Tuning a minibinder against a DUF6036 protein

The target is a DUF6036 domain-containing protein from the Bacteroidota/Chlorobiota group, possibly just one domain of it: MNSFEQTLFKLDEFCKDTSIKYAVVGGVAVISYDYQRTTKDIDITVLCKLEQIKEIHDKFVKEYQPVYDDSLNFFSRNFVLPLKDKITNVRIDVIAGLTIFDDTIISRRQRKKLGESEFYICTLEDLILYKLFASRHLDLGDVENLLIRNKNSIDKNYLVSTAEKFKELEREDIVKNLNKLLQDVK

The starting binder is a helical miniprotein of 67 residues: MTREEMKQAVKKKLKSKRNHRLLDKWFAQEPSDETVNLVVSHLLDTPDSEESAFYLITAALMDNLAQ

A model of the two together, with the target as the first chain:
Amino acid sequence: MNSFEQTLFKLDEFCKDTSIKYAVVGGVAVISYDYQRTTKDIDITVLCKLEQIKEIHDKFVKEYQPVYDDSLNFFSRNFVLPLKDKITNVRIDVIAGLTIFDDTIISRRQRKKLGESEFYICTLEDLILYKLFASRHLDLGDVENLLIRNKNSIDKNYLVSTAEKFKELEREDIVKNLNKLLQDVK
Amino acid sequence: MTREEMKQAVKKKLKSKRNHRLLDKWFAQEPSDETVNLVVSHLLDTPDSEESAFYLITAALMDNLAQ
């Protein structure tokens, strides 16, 4: 079991033992859907209400090394908790899943295997929506590749109907980008 | 503090016009006093960026829309 698989295995066991509901997102999710890309970081979203930020932080920092000395304030202010596995040094970003979209990602999560490790991952459709929602470092190339490689299995109706909900948040860009990519993939 | 005073305090801290509009929309949905106090105290505690504030306001809006 390599360091990356070891960290994923331990993370799944940790979340189970602490009753934290999570789903892997980001680069690990992209690779899992048959897109060739190197990733160094594990990104997870966790089921979280605003009042639970301290509780979740304190659980993670008992077992993981925070990247920043003032990690509770960083988590509370940015809604991301950067960590390292203490043994493997593999980087983990824990995202406070505050939105109902995060709740949906976690409720729809799938069990996946990488080597001998098993862990929860977001659906392909939710990964696409997650990448379009992220305002920072949007990689439309990843979304295009996911759509191309999976065009016959993707639930396009779910993608479009879910993207429409972001109009209420002044994120019409999500709908525009999704529709353009769906059209280009044809 | 009244709801209006809390809303204006947050608007004074945030620069983004989009965040101001979304905040107005959220307050117009009349969330509970408990929710308002929690979200406002976090917004006043200074998300490090307008993007972090947007994420929290978005979470609050989505939660109300689902109810």

The site on the target has a largely nonpolar stretch formed by Leu50, Phe79, Leu98, Ile100, Phe133, Phe166 and Leu169. Charged residues accompany it, including Arg77, Arg136, Glu168, Glu170 and Arg171. The binder lays its fourth helix across this surface, with its second and third helices touching on either side.

Nothing here is measured in a lab: every structure and every effect is a computed prediction. Each design makes changes to the best binder so far, the incumbent, and is compared with it.

The first design changes Phe54 to Glu and Asp63 to Asn, both in the fourth helix, and predicted affinity increases. Phe54 rested against the target's Arg171, whereas Glu forms a salt bridge with its Arg136. Asp63 had no stable partner, but Asn, whose amide can donate hydrogen bonds, engages the target backbone at Leu98 and Ile100. Either change could be responsible, and both enter the incumbent.

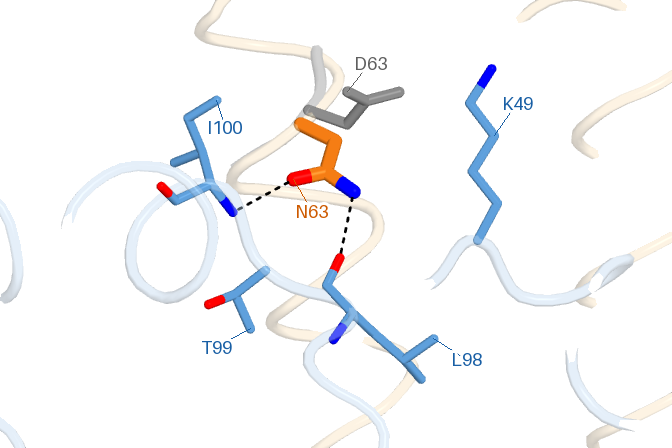
Asp63 to Asn beside the target's Lys49, Leu98, Thr99 and Ile100, with the old side chain gray, the new one orange and target residues blue. Here and below, any dashes link polar atoms that lie close in one sampled model; the text goes by what most predictions agree on, which may be fewer bonds.

Changing Ser52 to Ala in the same helix leaves predicted affinity about level. Ala keeps the contact with the target's Phe79 but has no hydroxyl to bond with the backbone of its Arg77. That bond appears dispensable, though without a gain Ser stays.

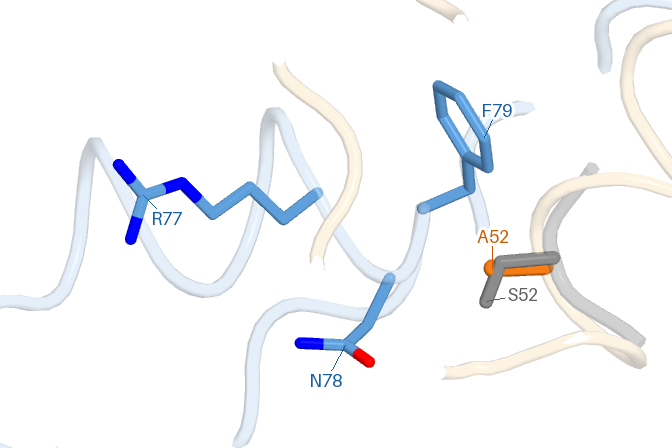
Ser52 to Ala near the target's Arg77, Asn78 and Phe79.

With Asn64 changed to Asp, predicted affinity increases. Neither side chain at this fourth-helix position makes a lasting contact with the target. Elsewhere, binder Lys25 trades a backbone bond to the target's Glu168 for a salt bridge with its Glu170, and binder Met62 meets the target's Phe166. The effect may be indirect, but the contacts do not establish a cause. Asp64 is carried forward.

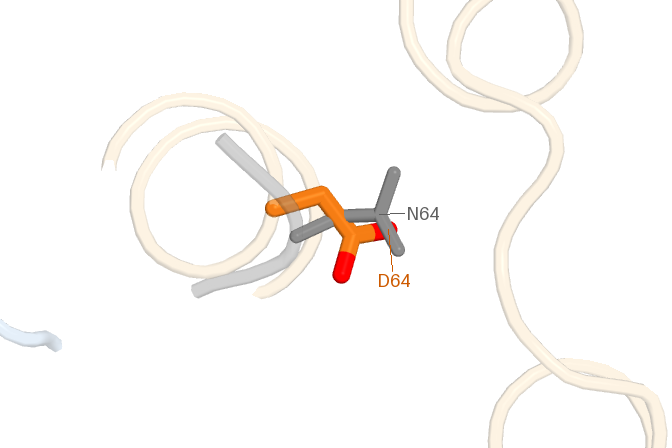
Asn64 to Asp, with no target residue near enough to draw.

Val39 to Ile, in the third helix, makes little difference to predicted affinity. Both side chains only graze the target's Leu50, so the extra carbon seems to find little to cover. Val remains.

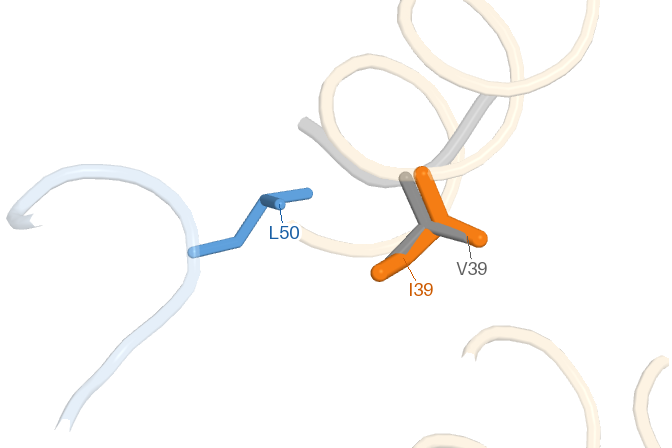
Val39 to Ile beside the target's Leu50.

Next come Arg18 to Lys in the second helix and Ala66 to Ile at the end of the fourth. Predicted affinity decreases. Arg18 lay against the target's like-charged Arg136, while Lys bonds to the backbone of its Glu170 and sits near another positive charge, Arg171. Ile66 touches the target's Ile100 as Ala did, but nearby binder residues Asn63 and Leu65 lose packing. The blame cannot be divided, and both changes are dropped.

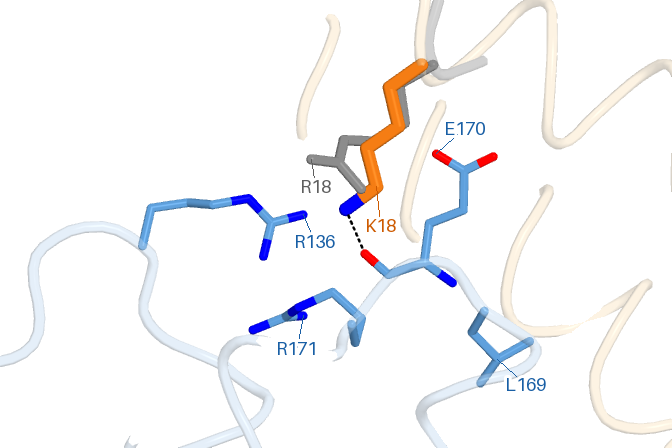
Arg18 to Lys among the target's Arg136, Leu169, Glu170 and Arg171.

When Arg21 in the second helix becomes His, predicted affinity holds steady. A salt bridge with the target's Glu170 gives way to a hydrogen bond with the same residue, which appears to serve about as well. The incumbent keeps Arg.

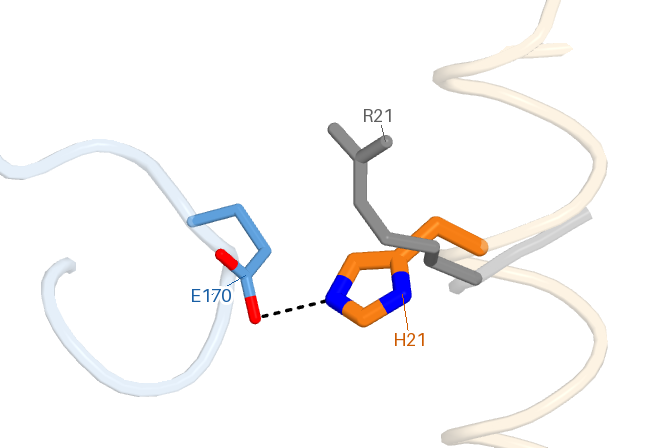
Arg21 to His next to the target's Glu170.

Leu38 to Ala, in the third helix, also leaves predicted affinity much the same. Leu leaned on the target's Glu51, and Ala merely brushes its Leu50. A nonpolar contact with an acidic residue may have been worth little. Leu is retained.

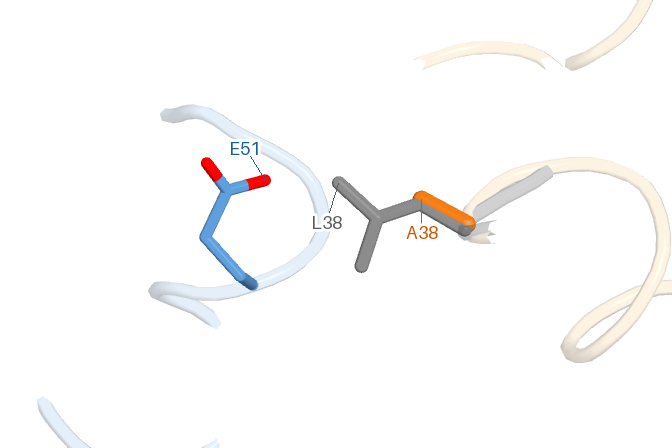
Leu38 to Ala near the target's Glu51.

Changing Leu56 to Met in the fourth helix decreases predicted affinity. Both residues sit against the target's Leu50 and Phe79, so their partners do not explain the loss. Branched Leu may fit this nonpolar spot more snugly than flexible Met, and it stays.

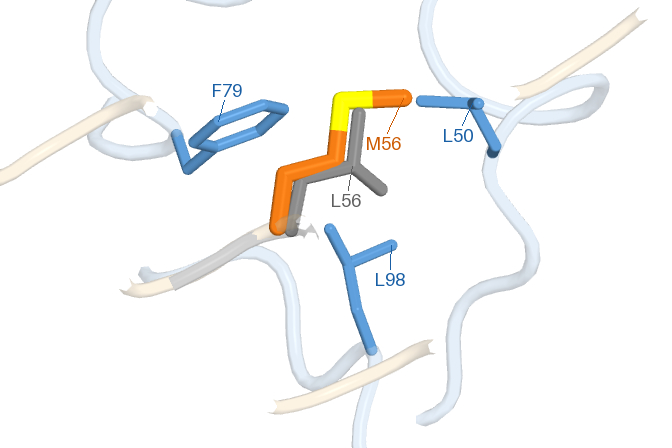
Leu56 to Met beside the target's Leu50, Phe79 and Leu98.

Leu38 to His brings no clear shift in predicted affinity. His lies against the target's Glu51 just as Leu does. Taken with the Ala result, this suggests a position indifferent to size and polarity. The incumbent stands.

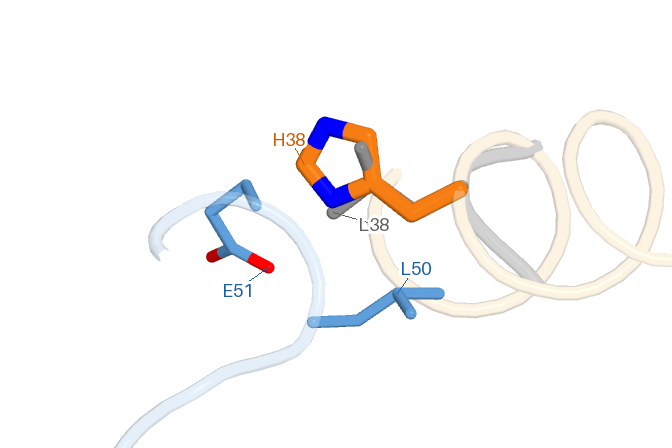
Leu38 to His near the target's Leu50 and Glu51.

One turn along the third helix, His42 becomes Leu, and predicted affinity decreases. His fitted against the target's Leu50, Ser76 and Phe79 and hydrogen-bonded to the Ser76 backbone. Leu keeps only Leu50. The spot seems to suit a ring that can both pack and bond, so His is kept.

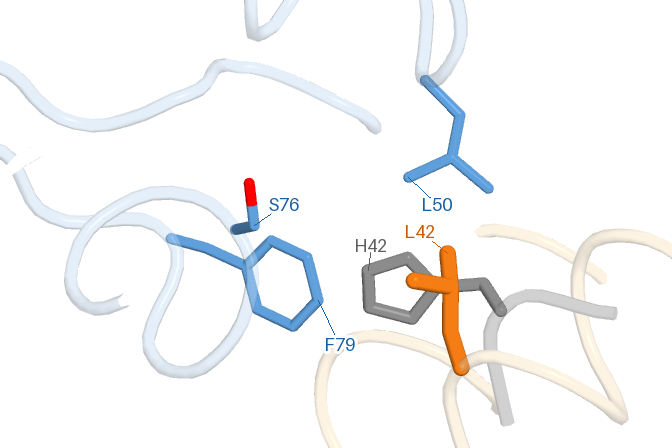
His42 to Leu among the target's Leu50, Ser76 and Phe79.

Predicted affinity decreases when Leu61, in the fourth helix, changes to Arg. Arg preserves the contact with the target's Leu169, and adds a bond to its Glu168 backbone and a salt bridge with its Glu170. However, binder Arg21 loses its own bridge to Glu170, and binder Leu22 and Thr58 lose touch with Leu169. The new charge probably displaces existing interactions and disturbs a nonpolar cluster. Leu stays.

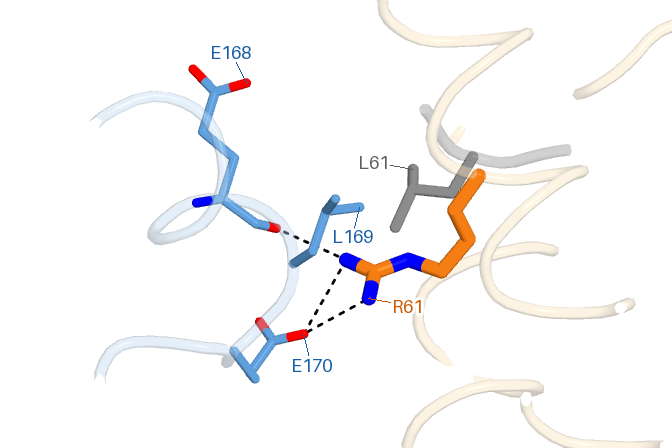
Leu61 to Arg beside the target's Glu168, Leu169 and Glu170.

The next design changes Tyr55 to His and Ala59 to Pro, both in the middle of the fourth helix, and predicted affinity decreases sharply. Tyr nestled among the target's Phe79, Leu98, Thr99 and Phe133, hydrogen-bonding to its Asp102 and to the backbone of Ala96 and Leu98. The smaller His retains only Phe79. Pro keeps Ala's contacts with the target's Leu98 and Thr99, but lacks the backbone NH that helps hold a helix together. A lost anchor and a strained helix are both plausible causes, and neither change survives.

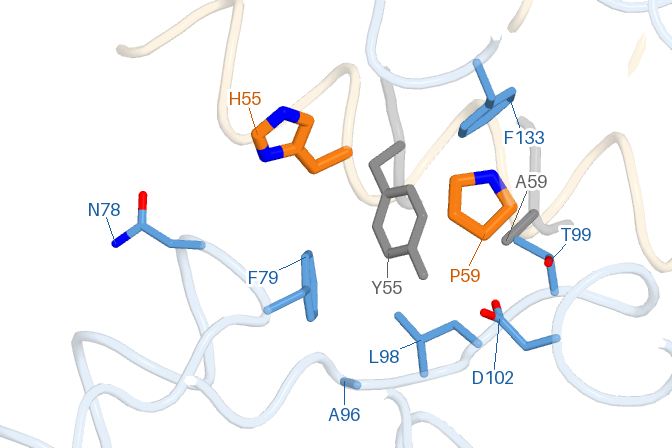
Tyr55 to His and Ala59 to Pro, with target residues including Phe79, Leu98, Thr99, Asp102 and Phe133.

Arg21 to Gln leaves predicted affinity essentially unchanged. Like His, Gln replaces the salt bridge to the target's Glu170 with a hydrogen bond, again suggesting that a full charge is optional here. Arg remains.

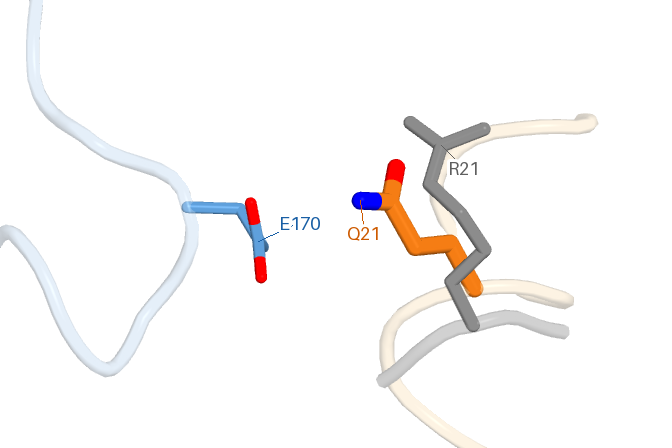
Arg21 to Gln next to the target's Glu170.

With Arg21 changed to Lys, predicted affinity is again about even. Lys reproduces both the packing and the salt bridge with the target's Glu170, so the incumbent carries on.

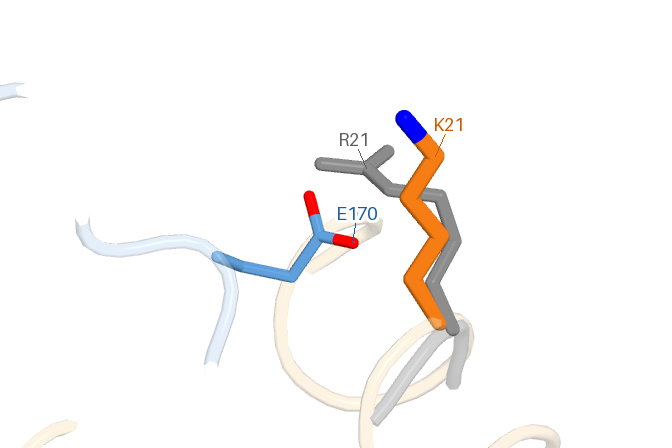
Arg21 to Lys next to the target's Glu170.

Glu54 to Tyr and Leu65 to Gln, made together in the fourth helix, decrease predicted affinity. Tyr gives up the salt bridge with the target's Arg136 in exchange for contact with its Phe133 and Arg171 and a bond to its Leu169 backbone. Gln hydrogen-bonds to the target's Glu168, where Leu simply packed. The result fits a preference for acid over aromatic at position 54, but the accompanying change leaves that unproven. Both are discarded.

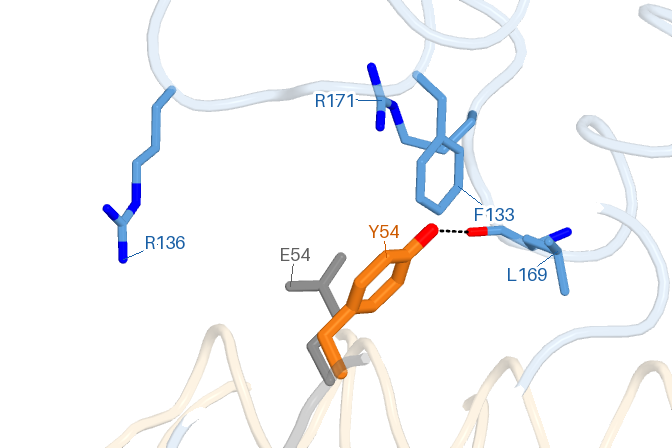
Glu54 to Tyr among the target's Phe133, Arg136, Leu169 and Arg171.

Ala66 changes to Arg, and predicted affinity decreases. Arg still touches the target's Ile100 and gains a salt bridge with its Asp103. Meanwhile binder Met62, Asn63 and Leu65 lose packing against the target's Phe166, Thr99 and Glu168, respectively. As in the design containing Ile66, a larger side chain may unseat this end of the helix. Ala stays.

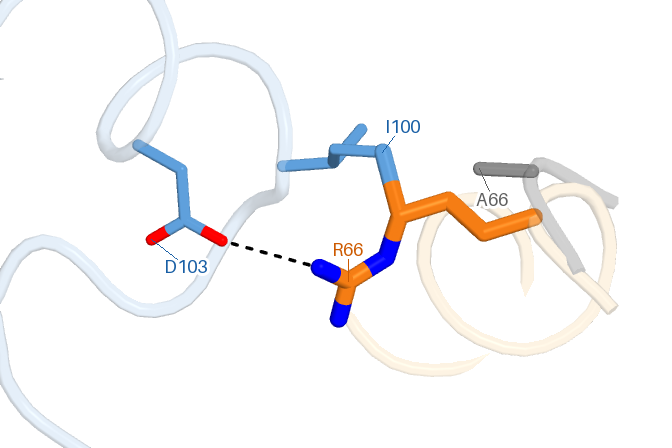
Ala66 to Arg beside the target's Ile100 and Asp103.

Pairing Lys25 to Tyr, in the second helix, with Leu61 to Arg decreases predicted affinity. Tyr lies against the target's Glu170 but cannot keep Lys's salt bridge. Arg61 again bridges to that glutamate, while binder Arg21 loses its bridge and binder Leu22 loses the target's Leu169. Since Arg61 is unfavorable alone, little can be concluded about Tyr25. Neither is adopted.

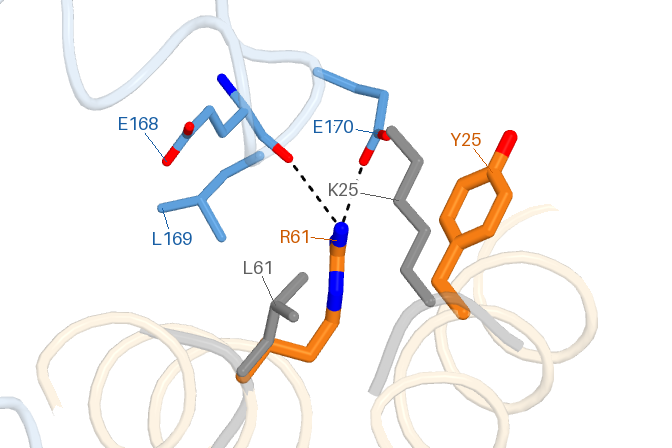
Leu61 to Arg and Lys25 to Tyr near the target's Glu168, Leu169 and Glu170.

Changing Pro47 to Leu, in the loop before the fourth helix, increases predicted affinity. Pro touched only the target's Arg77. Leu keeps that contact and reaches the target's Phe79, while neighboring binder Thr46 settles against its Ser76. The longer side chain probably covers more nonpolar surface, and losing proline's rigidity may let the loop adjust. This design becomes the incumbent.

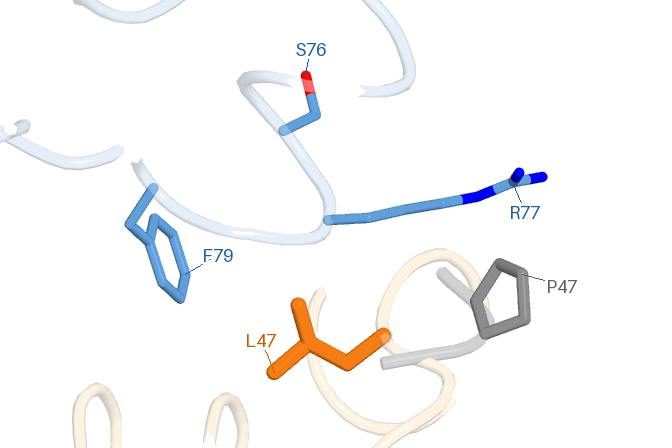
Pro47 to Leu beside the target's Ser76, Arg77 and Phe79.

The best design overall therefore carries Pro47 to Leu, Phe54 to Glu, Asp63 to Asn and Asn64 to Asp. Its predicted affinity is far higher than that of the starting binder, and its interface is modelled with confidence.

Its sequence is: MTREEMKQAVKKKLKSKRNHRLLDKWFAQEPSDETVNLVVSHLLDTLDSEESAEYLITAALMNDLAQ

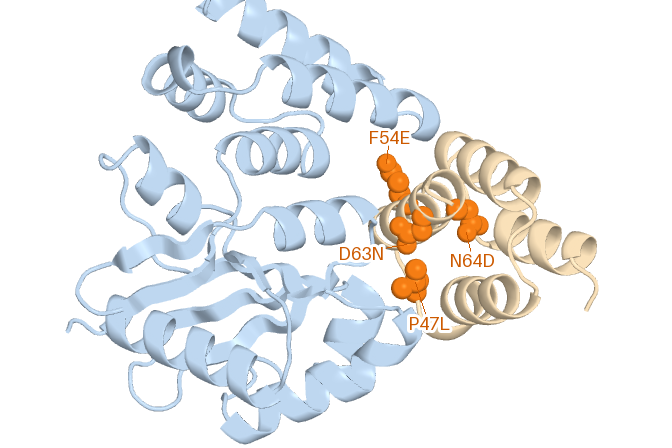
The final complex, with the target pale blue, the binder pale orange and side chains that differ from the start shown as orange spheres.

Against this target, the predictions favor an unbroken fourth helix with Tyr55 both packing and hydrogen-bonding at its center, small residues at 59 and 66, and Leu at 56 and 61. Binder Met62 also makes broad nonpolar contact, though it is never varied. Around the target's Phe79, they favor the polar ring of His42 and a Leu reaching in from binder position 47. Glu54 facing the target's Arg136 and Asn63 facing its backbone are favored as a pair, and Asp64 helps for unclear reasons.

Binder position 21 accepts each of the hydrogen-bond donors tried, and positions 38, 39 and 52 tolerate the changes made there. The predictions argue against shrinking Tyr55 while putting proline in the helix, against Leu at 42 or Met at 56, and against Arg at 61 or 66, where a new salt bridge comes at the expense of neighboring contacts.